The target is a SPOR domain-containing protein from Rhodobacterales, possibly just one domain of it.

Target sequence: MQDVDPDTIPAGTRLVQLGAYDSPDVAKQEWDRLAARFGDYLAGKSRVIQLAESGGRNFYRLRAMGFADINDSRRFCSALVAERAECIPVSAK

Starting nanobody (both chains are numbered sequentially, without an antibody scheme): QVQLQESGGGLVQAGGSLRLSCAGSGRFSDSFAIAWFRQAPGKEREFVSSIRWFSGKAVYRDSVKGRFTIARDNAANAVYLQMNSLKPEDTAVYYCAAEDFEDDEYYWGQGTQVTVSS

Here is the predicted structure of the unmutated complex.
């Protein structure tokens, strides 16, 4: 598992969003839970924790990086959604 | 940028049904959630229902659960709100909205009037 600084990710890079949380520590804990549950899918993916703001409140997006294209990220999210986990294919801005 | 167009509103008697449609001018992306809001005269706009475009996961306000069903149609690039067992208190302008999780932007339609007579 490799942490990637969201500021270094080129725009258009295919990512998935796994959730949004009140702190980076909660996002890291959720990653560990997901990695235990979905180890085969998350193996080789990089963890991205990105600060965001909406409605004047800060929150942290938990994302994964390491997808070749949109079809790859869609297949990943379809697998998680089939097991009732949150997953949204997104692009880096 | 996506422009949203609602349709399907109208006048219906209590206990009746209507189906609202929300069509996008461009394809909804995997990062979209499409929602219905409503606003009655003199009241604040309130959430009714939403659906995640990629997964199809739906959420409902408690007062409409069991009466309203939200669904997506990928081929038509549209979201529908099936409204059954309508009550006079459901009278409002219904707005389609889209949230794009990639940019935290909201897009709003112009609204469609639903009037439920007793």

All structures and binding effects here are computed, not measured, and may be mistaken.

Round 1 makes E102L and D104G in the nanobody's CDR3. Predicted affinity is far lower than for the starting design, which remains the reference. E102 lies against target V90 and S91 and hydrogen-bonds to the S91 backbone, while D104 forms a salt bridge with target R61. Neither new side chain can make these polar bonds, which may be why the variant has no reliable binding pose.

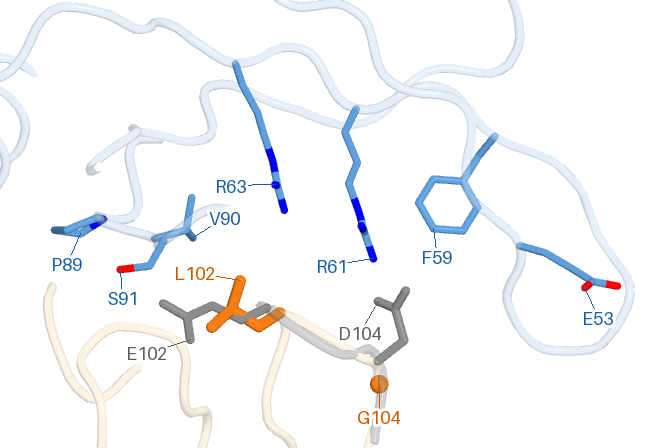
E102L and D104G near target R61, V90 and S91, with old side chains gray, new ones orange and target residues blue. The close-ups each come from a single predicted structure, whose polar contacts are dashed; the text goes by what most predictions agree on, which may be fewer bonds.

Round 2 pairs A33S in CDR1 with E102S. Carrying these edits, the modelled complex appears more stable, and the variant becomes the reference. The shorter S102 no longer rests on target V90 but keeps the bond to the S91 backbone, and binder S31 now meets V90. Position 33 has no lasting target contact before or after, though its share of the gain is unknown.

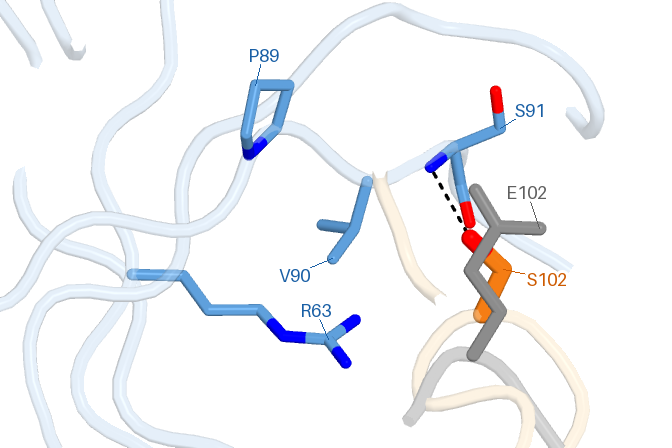
E102S beside target P89, V90 and S91.

Round 3 brings F101K and D104N to CDR3. Following these edits, the complex is predicted to be more stable, so both carry forward. Like phenylalanine, K101 touches target I88 and bonds to R63 through its backbone. N104 trades the salt bridge with target R61 for a hydrogen bond and rests against target S54. Nearby, binder D100 gains a salt bridge with target K93, while binder S102 gains a backbone bond to R63 and contact with K93. The loop as a whole may be seated better.

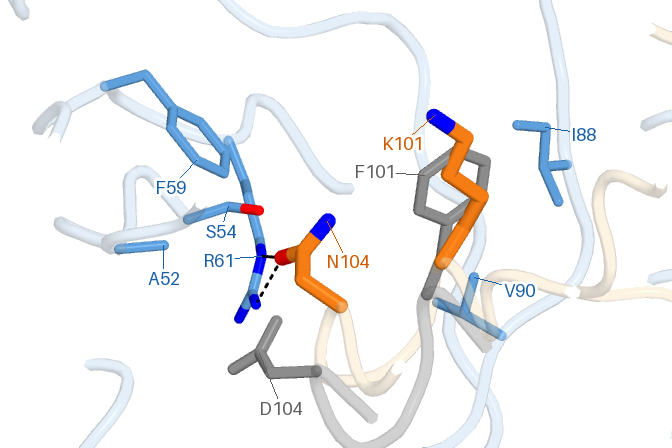
F101K and D104N with target S54, R61 and I88.

Round 4 makes E99T and K101Q in CDR3. The variant's predicted affinity is far below the reference's, and it is dropped. E99 only grazes target S54, whereas K101 contacts target R63 and I88. The edits remove opposite charges and shorten both side chains, perhaps disturbing the loop, but the new pose is too uncertain to tell.

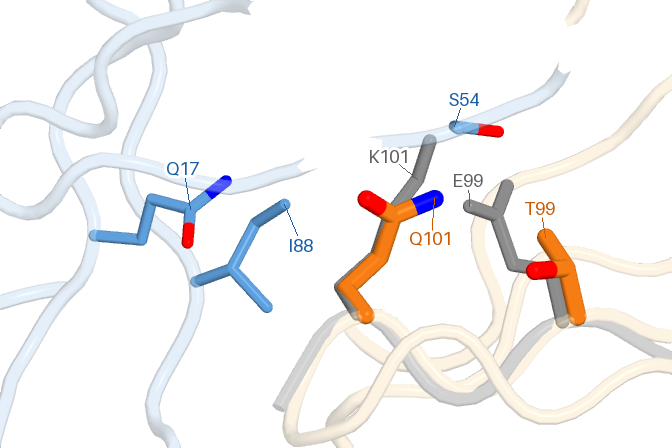
K101Q and E99T with target Q17, S54 and I88.

Round 5 makes F54L in CDR2. With this edit, the modelled complex appears far less stable, and the reference stands. The F54 ring nestles against R74, C77 and S78 on a target helix and P89 on a strand. Leucine is also hydrophobic, yet gives no convincing pose, suggesting that this patch needs the ring's size and flat shape.

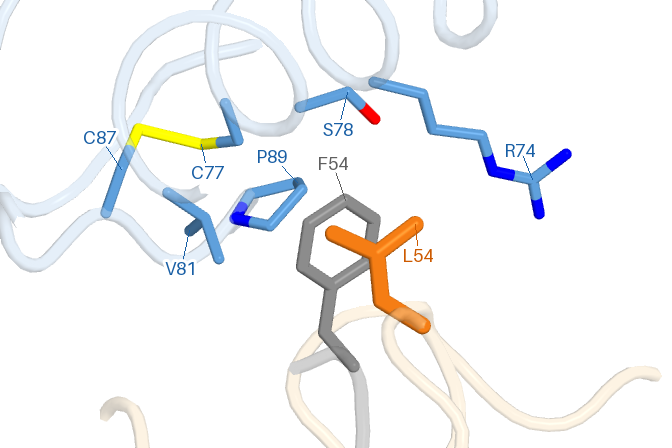
F54L among target R74, C77, S78 and P89.

Round 6 combines R52L in CDR2 with S102E. The complex is predicted to be about as stable as before, so neither edit is kept. L52 retains arginine's contact with target I88 but loses its salt bridge with E86. E102 keeps serine's contacts and adds a salt bridge with target K93, a backbone bond to R61 and contact with V90. Meanwhile, binder S31 loses V90, and binder D100 and D103 lose K93. Glutamate seems largely to take over its neighbors' partners.

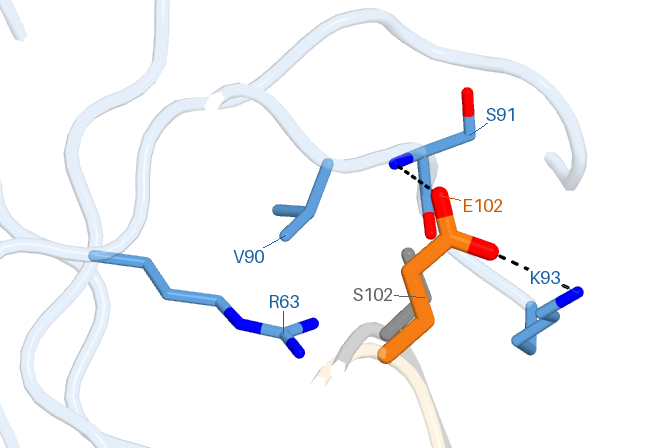
S102E with target R63, V90, S91 and K93.

Round 7 makes S102A. Predicted affinity is lower, and serine stays. A102 bonds through its backbone to target R61 and R63 and touches V90, but loses the bond to the S91 backbone and the contact with K93. Binder S31, R52 and D100 also lose their contacts with target V90, I88 and K93, respectively. Since only a hydroxyl is removed, its bond to S91 probably helps position the loop.

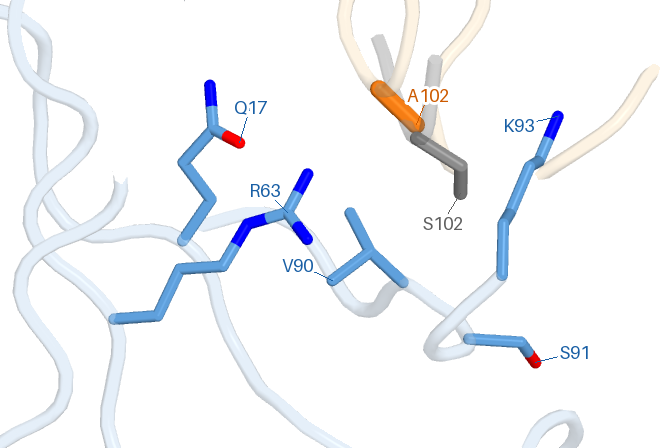
S102A with target R63, V90, S91 and K93.

Round 8 pairs D30E in CDR1 with D100N in CDR3. Carrying both, the modelled complex appears far less stable, and the pair is discarded. D30 forms a salt bridge with target R74 and touches P89, while D100 pairs with target K93. One edit lengthens an acid and the other neutralizes one, and either could explain the lack of a dependable pose.

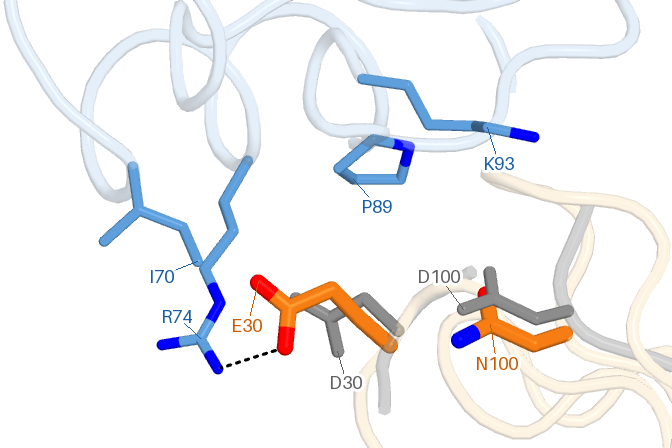
D30E and D100N with target R74, P89 and K93.

Round 9 makes D30S and F54Y. Following these edits, predicted stability is far lower, leaving the reference unchanged. Both original residues contact target R74 and P89. Serine removes the charge facing R74, and tyrosine adds a hydroxyl to a ring that may already fit snugly. No reliable pose emerges, and the two effects cannot be separated.

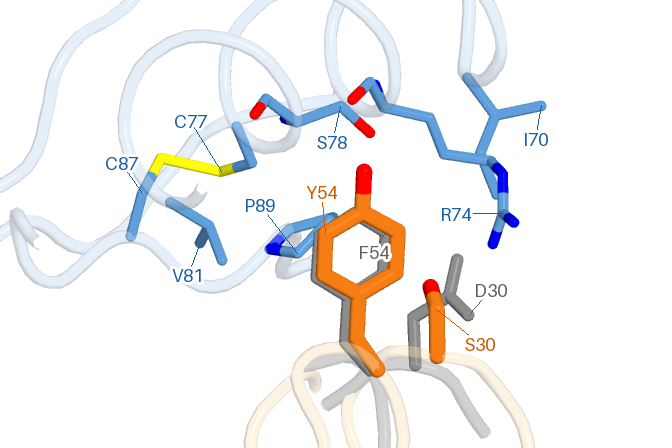
F54Y and D30S, laid onto the earlier design's pose, near target R74, C77, S78 and P89.

Round 10 makes D100W. The variant's predicted affinity is far lower, and it is set aside with no clear pose. Tryptophan cannot replace the salt bridge with target K93, and its bulk may also distort CDR3.

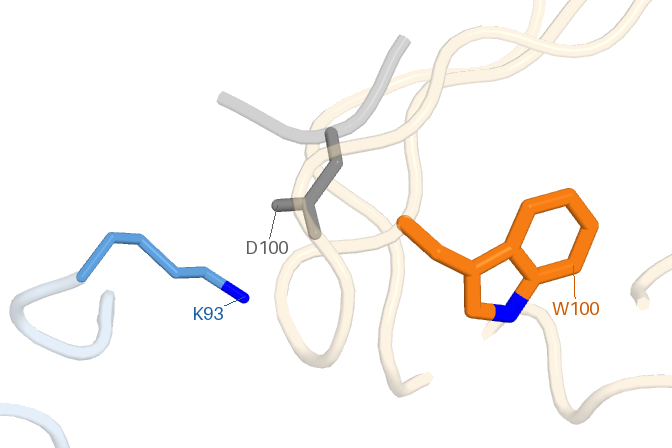
D100W, laid onto the earlier design's pose, beside target K93.

Round 11 combines R52D with N104L. The modelled complex appears far less stable, so the reference holds. D52 loses target E86 and I88, and its negative charge may be unwelcome near E86. L104 gives up the hydrogen bond to target R61, instead touching target F59 and bonding through its backbone to target S54. Binder D100 and S102 lose target K93, and S102 also loses R63, so the new contacts apparently come at the expense of the loop's other holds.

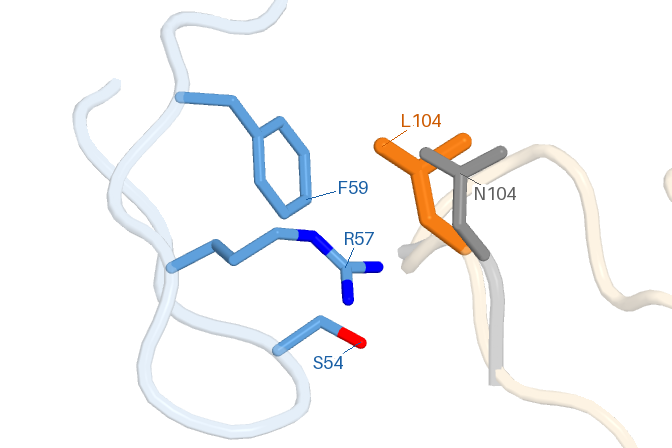
N104L near target S54, R57 and F59, with the old binder laid onto the new pose.

Round 12 makes K101R. Following this edit, the complex is predicted to be far less stable, and lysine stays. R101 gains a salt bridge with target E86 and a backbone bond to target Q17, but loses R63 and I88. Binder S102 picks up target R61 and V90, while binder S31, R52 and F54 lose V90, I88 and S78, respectively. Although the charge is conserved, reaching for E86 seems to shift all three binding loops.

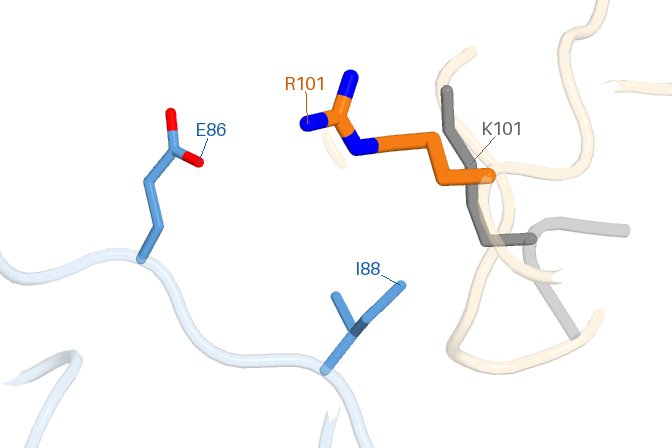
K101R with target E86 and I88.

Round 13 makes D30Q. Predicted affinity is far lower, and the edit is not kept. Glutamine is longer and neutral, so it cannot reproduce the salt bridge with target R74, and the variant finds no reliable pose. With no other edit involved, position 30 itself is evidently sensitive.

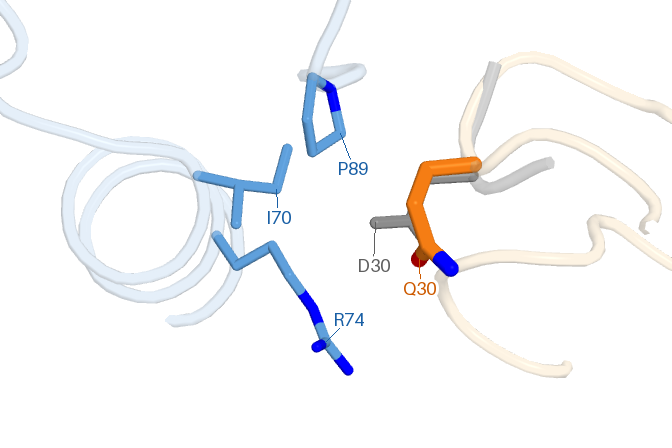
D30Q near target I70, R74 and P89.

Round 14 pairs D30R with D100E. Carrying these edits, the modelled complex appears far less stable, and the reference remains. R30 puts a positive charge where aspartate paired with target R74, making repulsion plausible. E100 keeps the charge that met target K93 but extends its reach. Without a trustworthy pose, its part is unclear.

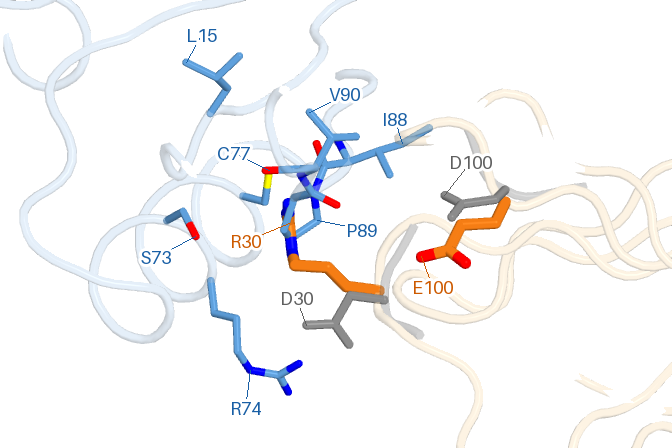
D30R and D100E, laid onto the earlier design's pose, with target R74, I88 and P89.

Round 15 makes D30E and N104D. Predicted stability falls steeply, and both are dropped, with the pose again unresolved. N104D restores the starting residue that paired with target R61, whereas D30E lengthens the acid facing target R74 and P89. Since earlier designs dock with D104 and round 8 also includes D30E, the longer acid is the likelier cause, though it is never tested alone.

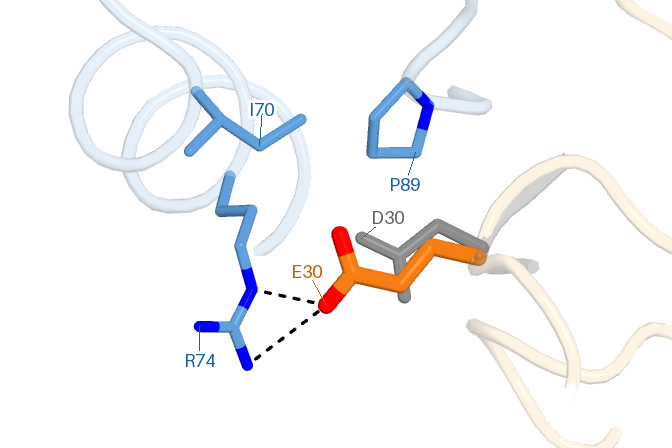
D30E near target I70, R74 and P89.

Round 16 makes R52L by itself. Predicted affinity is higher, and this variant becomes the reference. L52 gives up the salt bridge with target E86 and keeps the contact with I88. A compact hydrophobic side chain may suit that isoleucine better than a flexible, charged one that is costly to shield from water. This also suggests that S102E cancels the benefit in round 6.

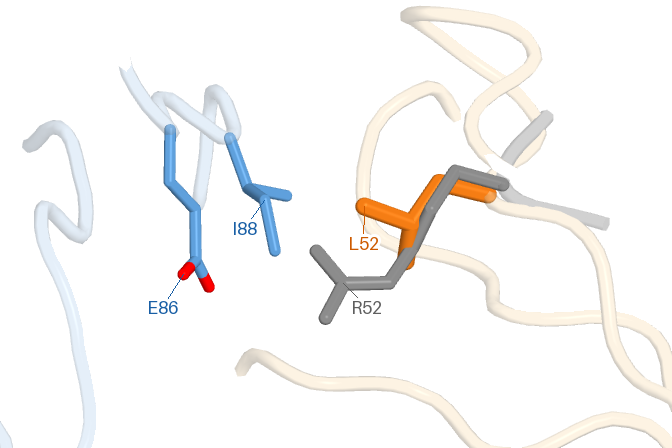
R52L beside target E86 and I88.

Round 17 makes D30I and S31N in CDR1. With both, the modelled complex appears far less stable, and the reference is retained. Isoleucine cannot form the salt bridge with target R74, and asparagine is bulkier than the serine touching target V90. No reliable pose results, so the effect of S31N itself is unknown.

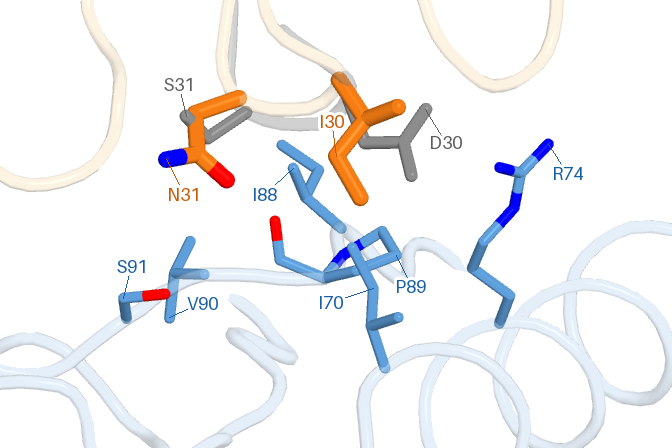
D30I and S31N with target R74, P89 and V90.

The best design comes from round 16 and carries A33S, R52L, F101K, E102S and D104N. It is predicted to bind far better than the start, with a confidently modelled interface.

Final sequence: QVQLQESGGGLVQAGGSLRLSCAGSGRFSDSFSIAWFRQAPGKEREFVSSILWFSGKAVYRDSVKGRFTIARDNAANAVYLQMNSLKPEDTAVYYCAAEDKSDNEYYWGQGTQVTVSS

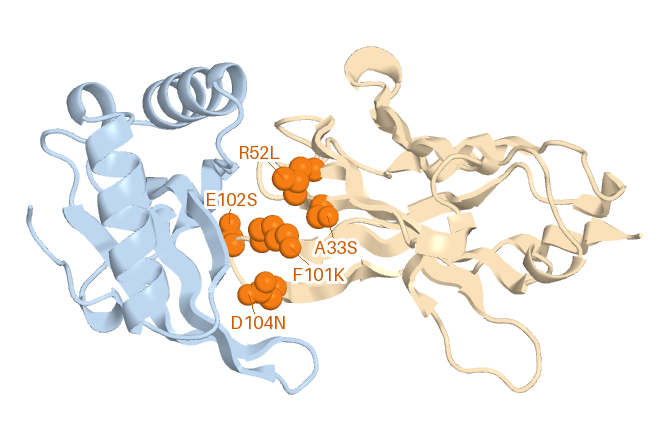
The final complex, with the target pale blue, the binder pale orange and side chains that differ from the start as orange spheres.

Against this target, the predictions favor aspartate at binder position 30, paired with target R74, and phenylalanine at 54, lying across target R74, C77, S78 and P89. Every variant that changes either fares far worse, even with similar side chains. Leucine at binder 52 suits target I88, while binder S31 and S55 touch target V90 and V81.

In CDR3, the predictions favor lysine at 101 against target I88, a small hydrogen-bond donor at 102 for the target's S91 backbone, and asparagine at 104 for target R61, although K101 and N104 are only ever gained together. The backbone at binder 101 and 102 holds target R63, and binder D103 touches target K93. Binder D100 also seems worth keeping, though its salt bridge with K93 is not a steady feature of the final model.

The predictions argue against bulk at binder position 100, arginine at 101 and side chains at 102 that cannot hydrogen-bond. They also discourage adding salt bridges for their own sake: target E86 needs no partner at 52, and new charge pairs bring no predicted gain here when they displace neighboring contacts.